Side-chain swaps in a minibinder against a Streptomyces NAD(P)-binding domain

The starting design is an 86-residue minibinder that lays its second strand along a strand of its target, an NAD(P)-binding domain-containing protein from Streptomyces.

Target sequence: MERIGIIGVGEIGRAVVEGLSDGVEEPPEIHLSPRGARTAAELAGRYPNVRARAGNQDVVDGSDVVIVAVRPQDRAEALDALLVGLGRPGRPS

Starting design: SKIIEVFDKFEELLEKIFKGGLKKIKPEEFKKLIKKNKKKILEEALKVKKELEKGKKVEKLVLIIEFDPEKDPYNPEFSLYLIIKN

Computed backbone of the complex, before any changes:
């Protein structure tokens, strides 16, 4: 059973969660980043395999596959979140 | 090999995402976008694996999807990375 982390819970992230969960008998364990909290809470309430996590490190640590699903203007922030979650200091500014 | 396994899992994951979620894009158009980017994604995965691999096994797979269907519905970008633990 794969553990999947999602950074960026907007329209694309929702599509990922729904594609992996809706109508699936044994869906993977999914960990959602705290960004996009309203959508994350909605999905976690809808799918028992989905958890909204408190931090990006929890998301990355709990996952074998990490999906970063963002709009282009959010890329830098999402990559910083990924690097922090991987345990790499990503602080240039 | 591991590169083939990464590619197979990536393609399978995209099919699941397409099946369940990207309803604004017709299936045939999404398939074309995946085919268009498939070679680039594999090339990037090979580069990352070569540069990061130092005799450690692959720890994680990272897929990056950059897409704004409202602003630019025809230009999703896909990037694939391997995380290797030293």
């Amino acid at each position: 059973m794969e553990r999947i982390g999602i950074i960026g819970v907007g329209e694309i992230g929702r599509a990922v969660v729904e594609g992996l969960s809706d109508g699936v008998e044994e869906p993977p364990e999914i960990h959602l980043s705290p960004r996009g909290a309203r959508t994350a809470a909605e999905l976690a309430g809808r799918y028992p395999n989905v958890r909204a996590r408190a931090g990006n490190q929890d998301v990355v640590d709990g996952s074998d596959v990490v999906i970063v699903a963002v709009r282009p203007q959010d890329r830098a922030e999402a990559l910083d979140a990924l690097l922090v979650g991987l345990g790499r200091p990503g602080r240039p500014s | 090999s591991k590169i083939i396994e990464v590619f197979d899992k990536f393609e399978e994951l995209l099919e699941k995402i397409f099946k369940g979620g990207l309803k604004k894009i017709k299936p045939e158009e999404f398939k074309k976008l995946i085919k268009k980017n498939k070679k680039k994604i594999l090339e990037e995965a090979l580069k990352v694996k070569k540069e990061l691999e130092k005799g450690k096994k692959v720890e994680k797979l990272v897929l990056i999807i950059e897409f704004d269907p409202e602003k630019d519905p025809y230009n999703p970008e896909f990037s694939l990375y391997l995380i290797i633990k030293n």

Binder residues L61, L63, I65 and F67 form backbone hydrogen bonds with target D64, V66, V68 and V70, joining the two proteins edge to edge. The binder's first helix rests against target V16, G19 and L20, while binder E66 and D68 form salt bridges with target R75 and R71. All structures and binding effects described here are computed, and none is measured. Each variant is made from the running best, initially the starting design, and compared with it. Swaps always name binder residues.

The first variant is K38A, in the binder's second helix, where the lysine has no consistent contact with the target. It is predicted to bind far better and becomes the running best. A38 sits against target G19 and L20, and the pose shifts: binder K31 reaches target E11 and I12, and binder I34 meets target A15, while the first helix gives up some contacts. A methyl group probably lets the second helix settle close to the target's glycine, where a long, charged lysine would not fit.

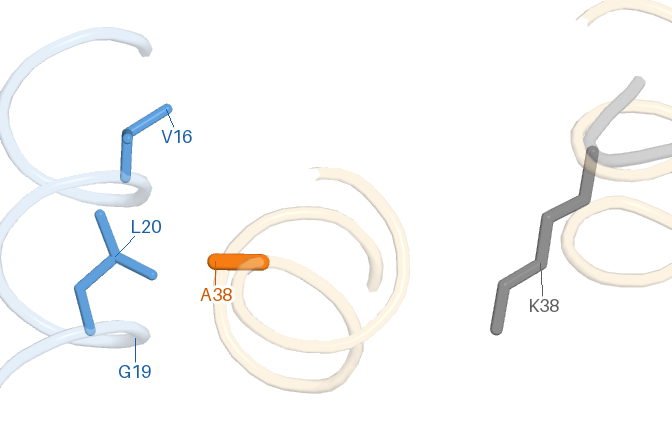
K38A near target V16, G19 and L20, with the old binder laid onto the new pose, the old side chain gray, the new one orange and target residues blue. In every panel, a dashed line is a polar contact in that particular model; the description keeps to bonds found in a majority of the models.

K31Y+L46N changes the same helix, where K31 touches target I12 and forms a salt bridge with E11, and L46 lies against target E2. Predicted binding is about the same, and neither swap is kept. Y31 retains both neighbours without the salt bridge, while N46 hydrogen-bonds to target E2. Gain and loss may cancel, or both may be small.

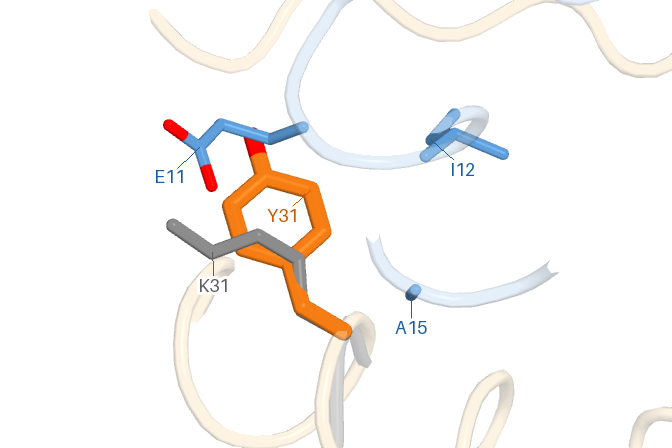
K31Y beside target E11, I12 and A15.

L42I alters a second-helix leucine that contacts target I4, L20 and V65. The predicted effect is neutral, so leucine stays. Isoleucine touches target L20 and I67 instead, apparently exchanging one set of hydrophobic contacts for an equivalent one.

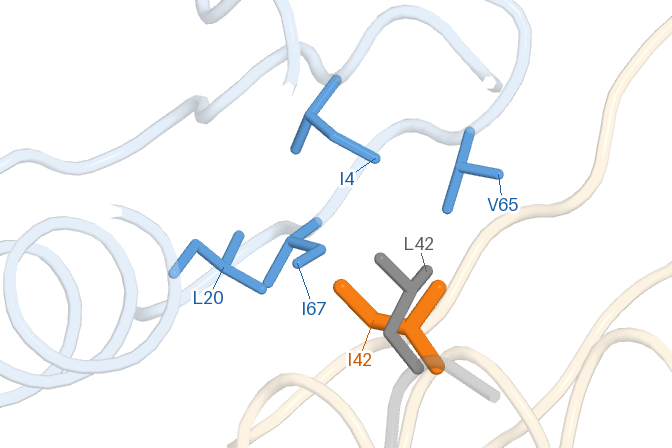
L42I among target I4, L20, V65 and I67.

On the pairing strand, I64V shortens a side chain that rests on target V68. This variant is predicted to bind about as well and is set aside. Valine still reaches V68, which suggests that isoleucine's extra carbon contributes little.

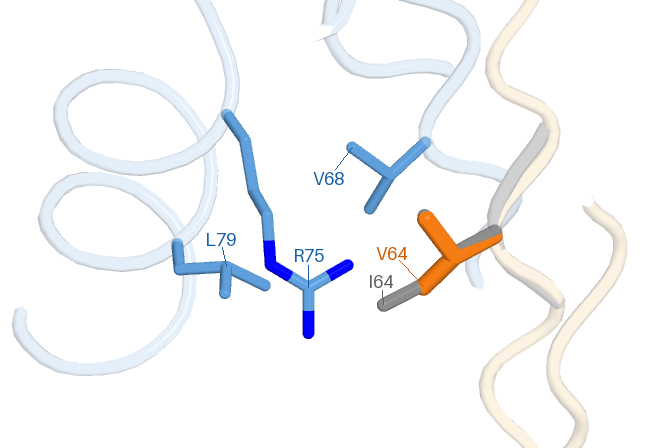
I64V with target V68, R75 and L79.

E59D shortens an acidic residue near the start of that strand, which only grazes target D64. Predicted binding is essentially unchanged, and the swap is dropped. Aspartate carries the same charge and remains just as peripheral.

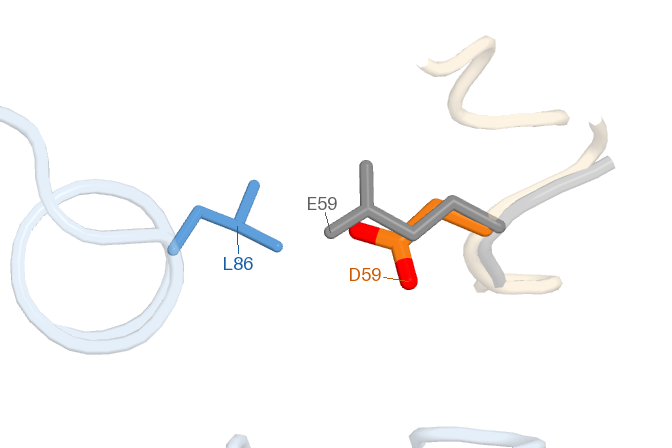
E59D with target L86.

In K39L, the residue replaced is a second-helix lysine in marginal contact with target L20. The variant is neither a better nor a poorer predicted binder and is not kept. Leucine lies against target L20 and V24, a chemically sensible match, but these contacts alone bring no evident gain.

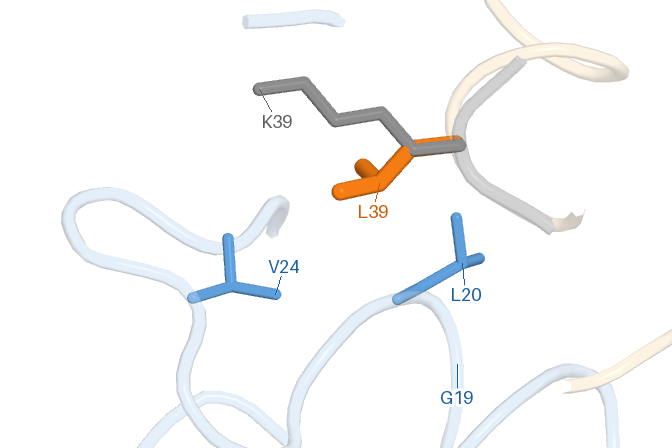
K39L near target G19, L20 and V24.

S1R changes the binder's first residue, which brushes target R88. The predicted effect is negligible, and serine remains. Arginine leans on target L86 and hydrogen-bonds to its backbone, but a bond from a presumably mobile chain end may be worth little.

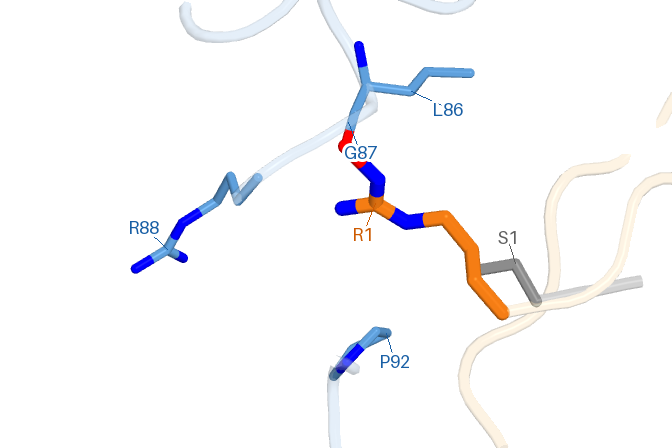
S1R near target L86, G87, R88 and P92.

K39I+F67Y combines a swap at the lysine skimming target L20 with one at the strand phenylalanine, which touches target I12 and pairs with the backbone of V70. The pair is predicted to bind better, and both swaps join K38A in the running best. I39 contacts target L20 and V24, while Y67 preserves the phenylalanine's interactions. Since leucine at 39 reached the same residues without benefit, the contacts do not explain the gain. Isoleucine's shape, tyrosine's hydroxyl or both could be responsible.

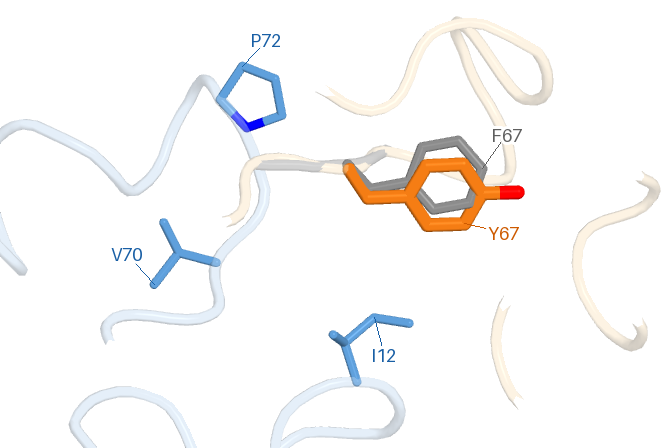
F67Y beside target I12, V70 and P72.

The next variant is K35R+I65L. Helix residue K35 touches target A15 and forms salt bridges with E18 and D22; strand residue I65 touches target I12 and pairs with V68 and V70. The predicted effect is negative, and both swaps are discarded. R35 keeps its contacts with target A15 and E18 but loses D22, and L65 keeps the backbone bonds but loses target I12. Either loss could account for the result.

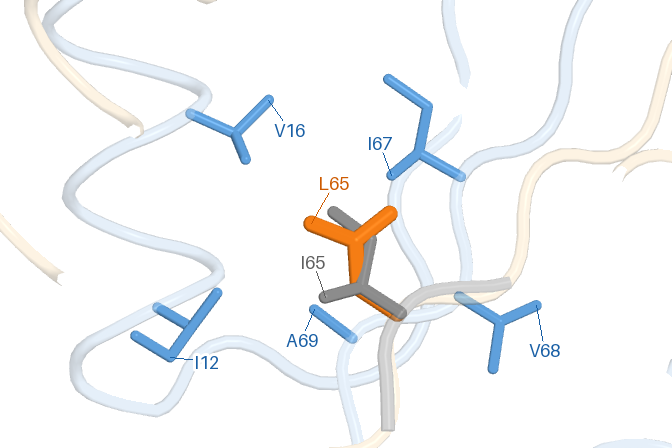
I65L among target I12, V16, I67, V68 and A69.

V62L enlarges a strand residue that lies against target L82. Predicted binding stays level, so valine is retained. Leucine adds a contact with target V66, and the site seems to accommodate the extra bulk without rewarding it.

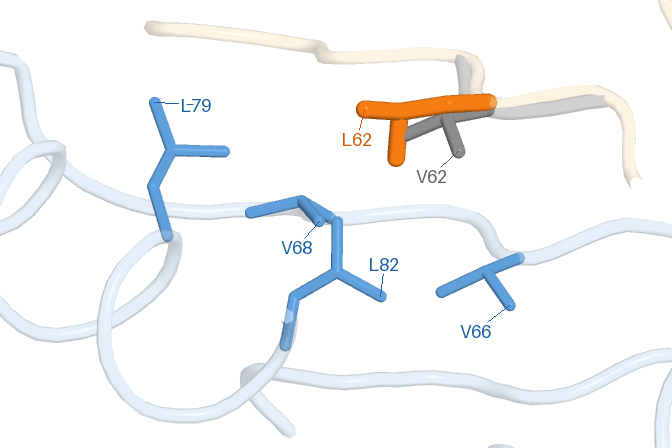
V62L with target V66, V68, L79 and L82.

I34L changes the branching of a second-helix residue touching target A15 and V16. The variant is predicted to bind much like the running best and is not adopted. Leucine keeps only V16, and binder K35 loses its salt bridge with target D22. That bridge therefore looks dispensable, which hints that I65L was the costlier part of K35R+I65L.

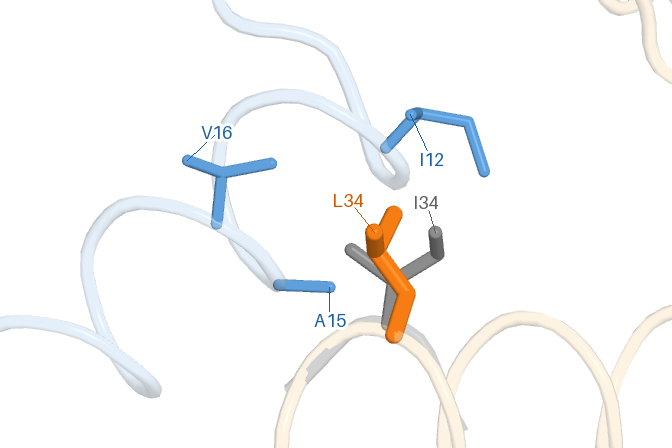
I34L against target I12, A15 and V16.

L22E introduces a charge in a binder loop, where leucine makes no lasting contact with the target. The predicted effect is neutral, and the swap is left out. Glutamate also stays clear of the interface, probably explaining the indifference.

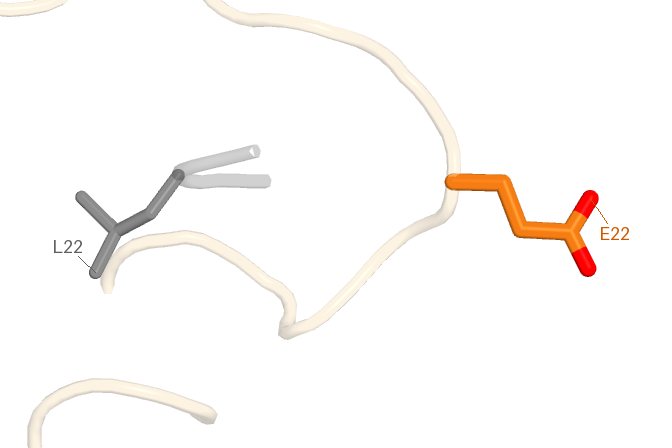
L22E, with the old binder laid onto the new pose and no target residue near enough to be drawn.

I64M returns to the strand isoleucine resting on target V68. This variant is a better predicted binder, and M64 enters the running best. Methionine keeps V68 and extends to L79 in a neighbouring target helix. Reach is the likely reason: valine and isoleucine both stop at the target's strand and perform alike, whereas the longer, flexible side chain finds more hydrophobic surface.

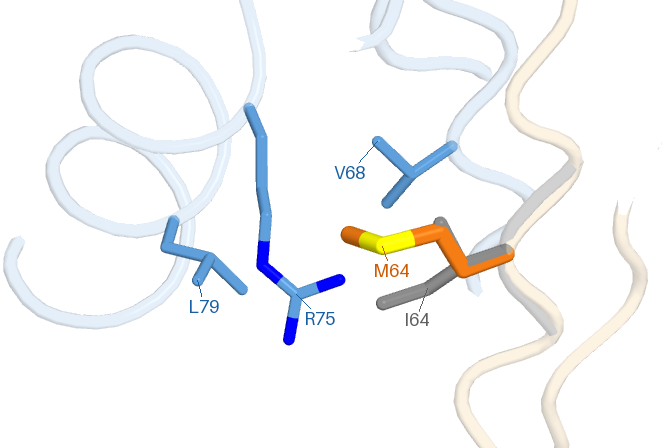
I64M with target V68, R75 and L79.

L42K puts a charge in place of the helix leucine, which now contacts target I4 and V65. It is predicted to bind worse and is rejected. Lysine forms a salt bridge with target E2 and touches I4 and L20, but leaves V65. Among other rearrangements, binder I39 loses target V24 and binder L61 loses target V65. The salt bridge probably cannot repay placing a charge in a patch that suits leucine and isoleucine.

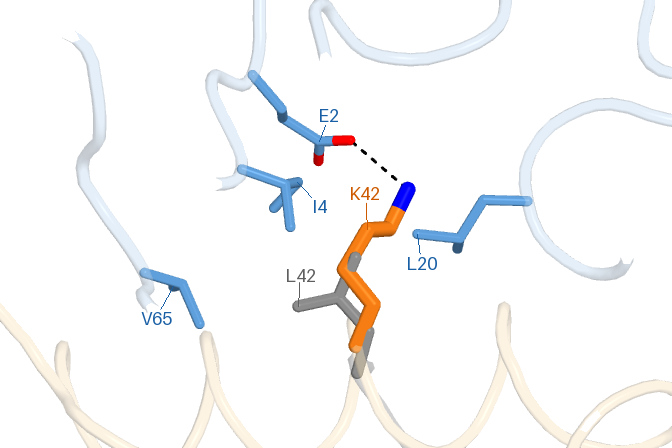
L42K among target E2, I4, L20 and V65.

I83R replaces an isoleucine on the binder's third strand that touches target L86. The result is a poorer predicted binder, so isoleucine stays. Arginine still touches L86, but binder K60 no longer does, and new contacts elsewhere, including a salt bridge from binder E5 to target R75, do not compensate. A charged side chain is plausibly a poorer partner for the target's leucine.

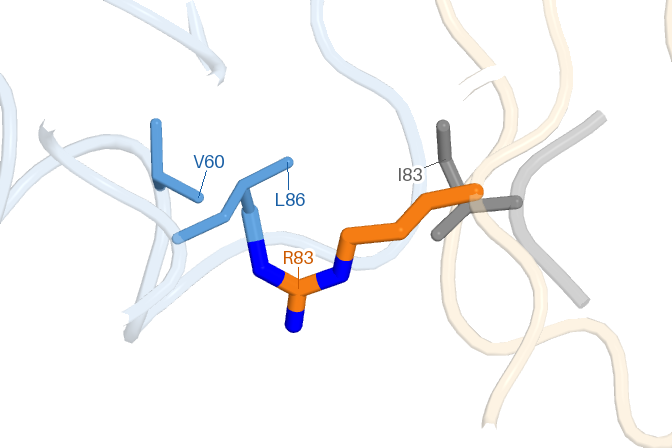
I83R near target V60 and L86.

L22N+I34L changes both the loop leucine, which stays away from the target, and the isoleucine against target A15 and V16. The predicted effect is negative, and neither swap is carried forward. N22 makes no stable contact, and L34 again loses target A15. I34L alone was neutral on an earlier running best, so the cost could lie in asparagine, the combination or the changed background; the contacts leave this open.

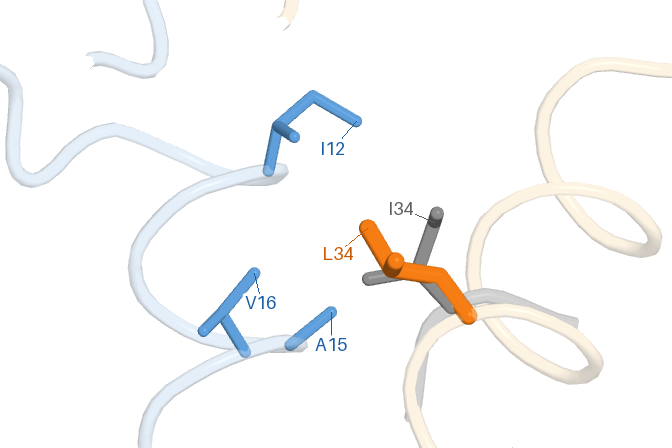
I34L, made together with L22N, beside target I12, A15 and V16.

I65M alters the strand isoleucine that contacts target I12 while pairing with V68 and V70. The variant is predicted to bind far worse and is discarded. Methionine maintains the backbone bonds, but its side chain moves from target I12 to V16. Leucine here also lost I12 in an unfavourable variant, suggesting that isoleucine's shape matters. Its branch next to the backbone also generally suits a strand.

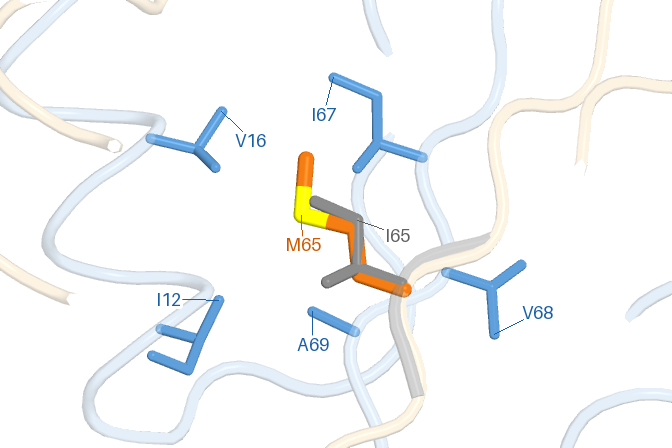
I65M among target I12, V16, I67, V68 and A69.

L42H+D68N changes the leucine on target I4 and V65 along with a loop aspartate that now only skirts target R71, P72 and Q73. Predicted binding is worse, and both swaps are dropped. Histidine keeps the leucine's partners and adds target E2 and P28, while N68 remains marginal. As with L42K, binder I39 loses target V24. A polar residue at 42 is a plausible cause, although removing a negative charge near target R71 may contribute.

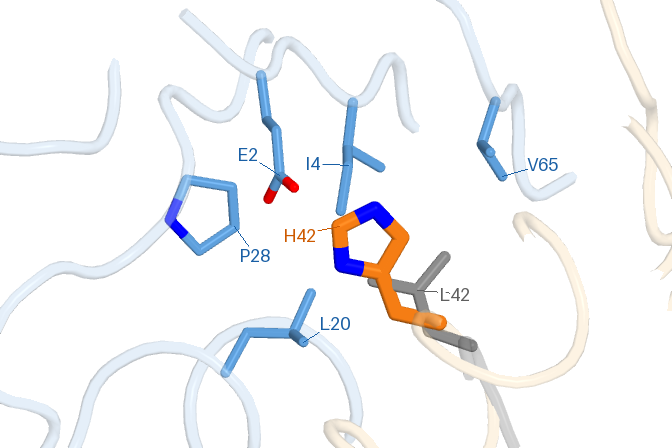
L42H with target E2, I4, L20, P28 and V65.

The best design overall carries K38A+K39I+I64M+F67Y. It is predicted to bind far better than the starting design, and its interface is modelled with confidence.

Final design: SKIIEVFDKFEELLEKIFKGGLKKIKPEEFKKLIKKNAIKILEEALKVKKELEKGKKVEKLVLMIEYDPEKDPYNPEFSLYLIIKN

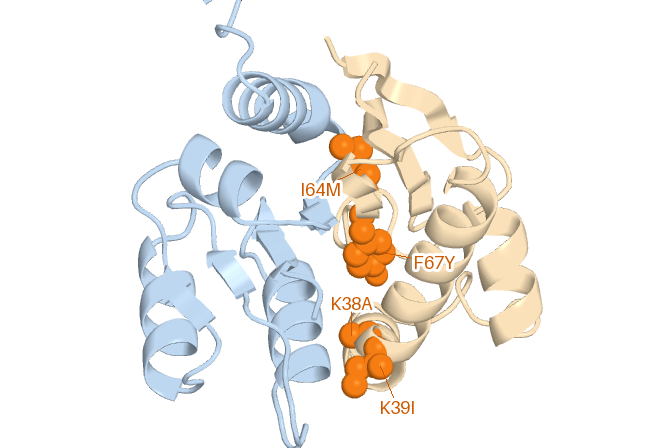
The final complex, with the target pale blue, the binder pale orange and the side chains that differ from the start as orange spheres.

For this target, the predictions favor a binder strand paired with target residues 64 to 70, with a helix alongside covering target I12, A15, V16, G19 and L20. On the strand, they favor isoleucine at binder position 65, facing target I12, and a long hydrophobic side chain at 64 that reaches target L79. Valine or leucine serves at 62, and both residues tried at 67 are aromatic and touch target I12. On the helix, the clearest preference is for a small residue, alanine, at 38, opposite target G19. Position 42 suits leucine or isoleucine, and isoleucine at 39 is favored in combination with tyrosine at 67. Binder position 83, beside target L86, does better with isoleucine than with arginine.

The predictions argue against lysine at binder position 38, positive charge at 42 or 83, and methionine at 65, with less certain warnings about leucine at 65 and histidine at 42. The final design retains salt bridges from binder K31, K35 and E66 to target E11, E18 and R75, but no variant that adds a polar bond at the rim improves predicted binding. Close, well-shaped hydrophobic contact around the paired strands is what the predictions favor most.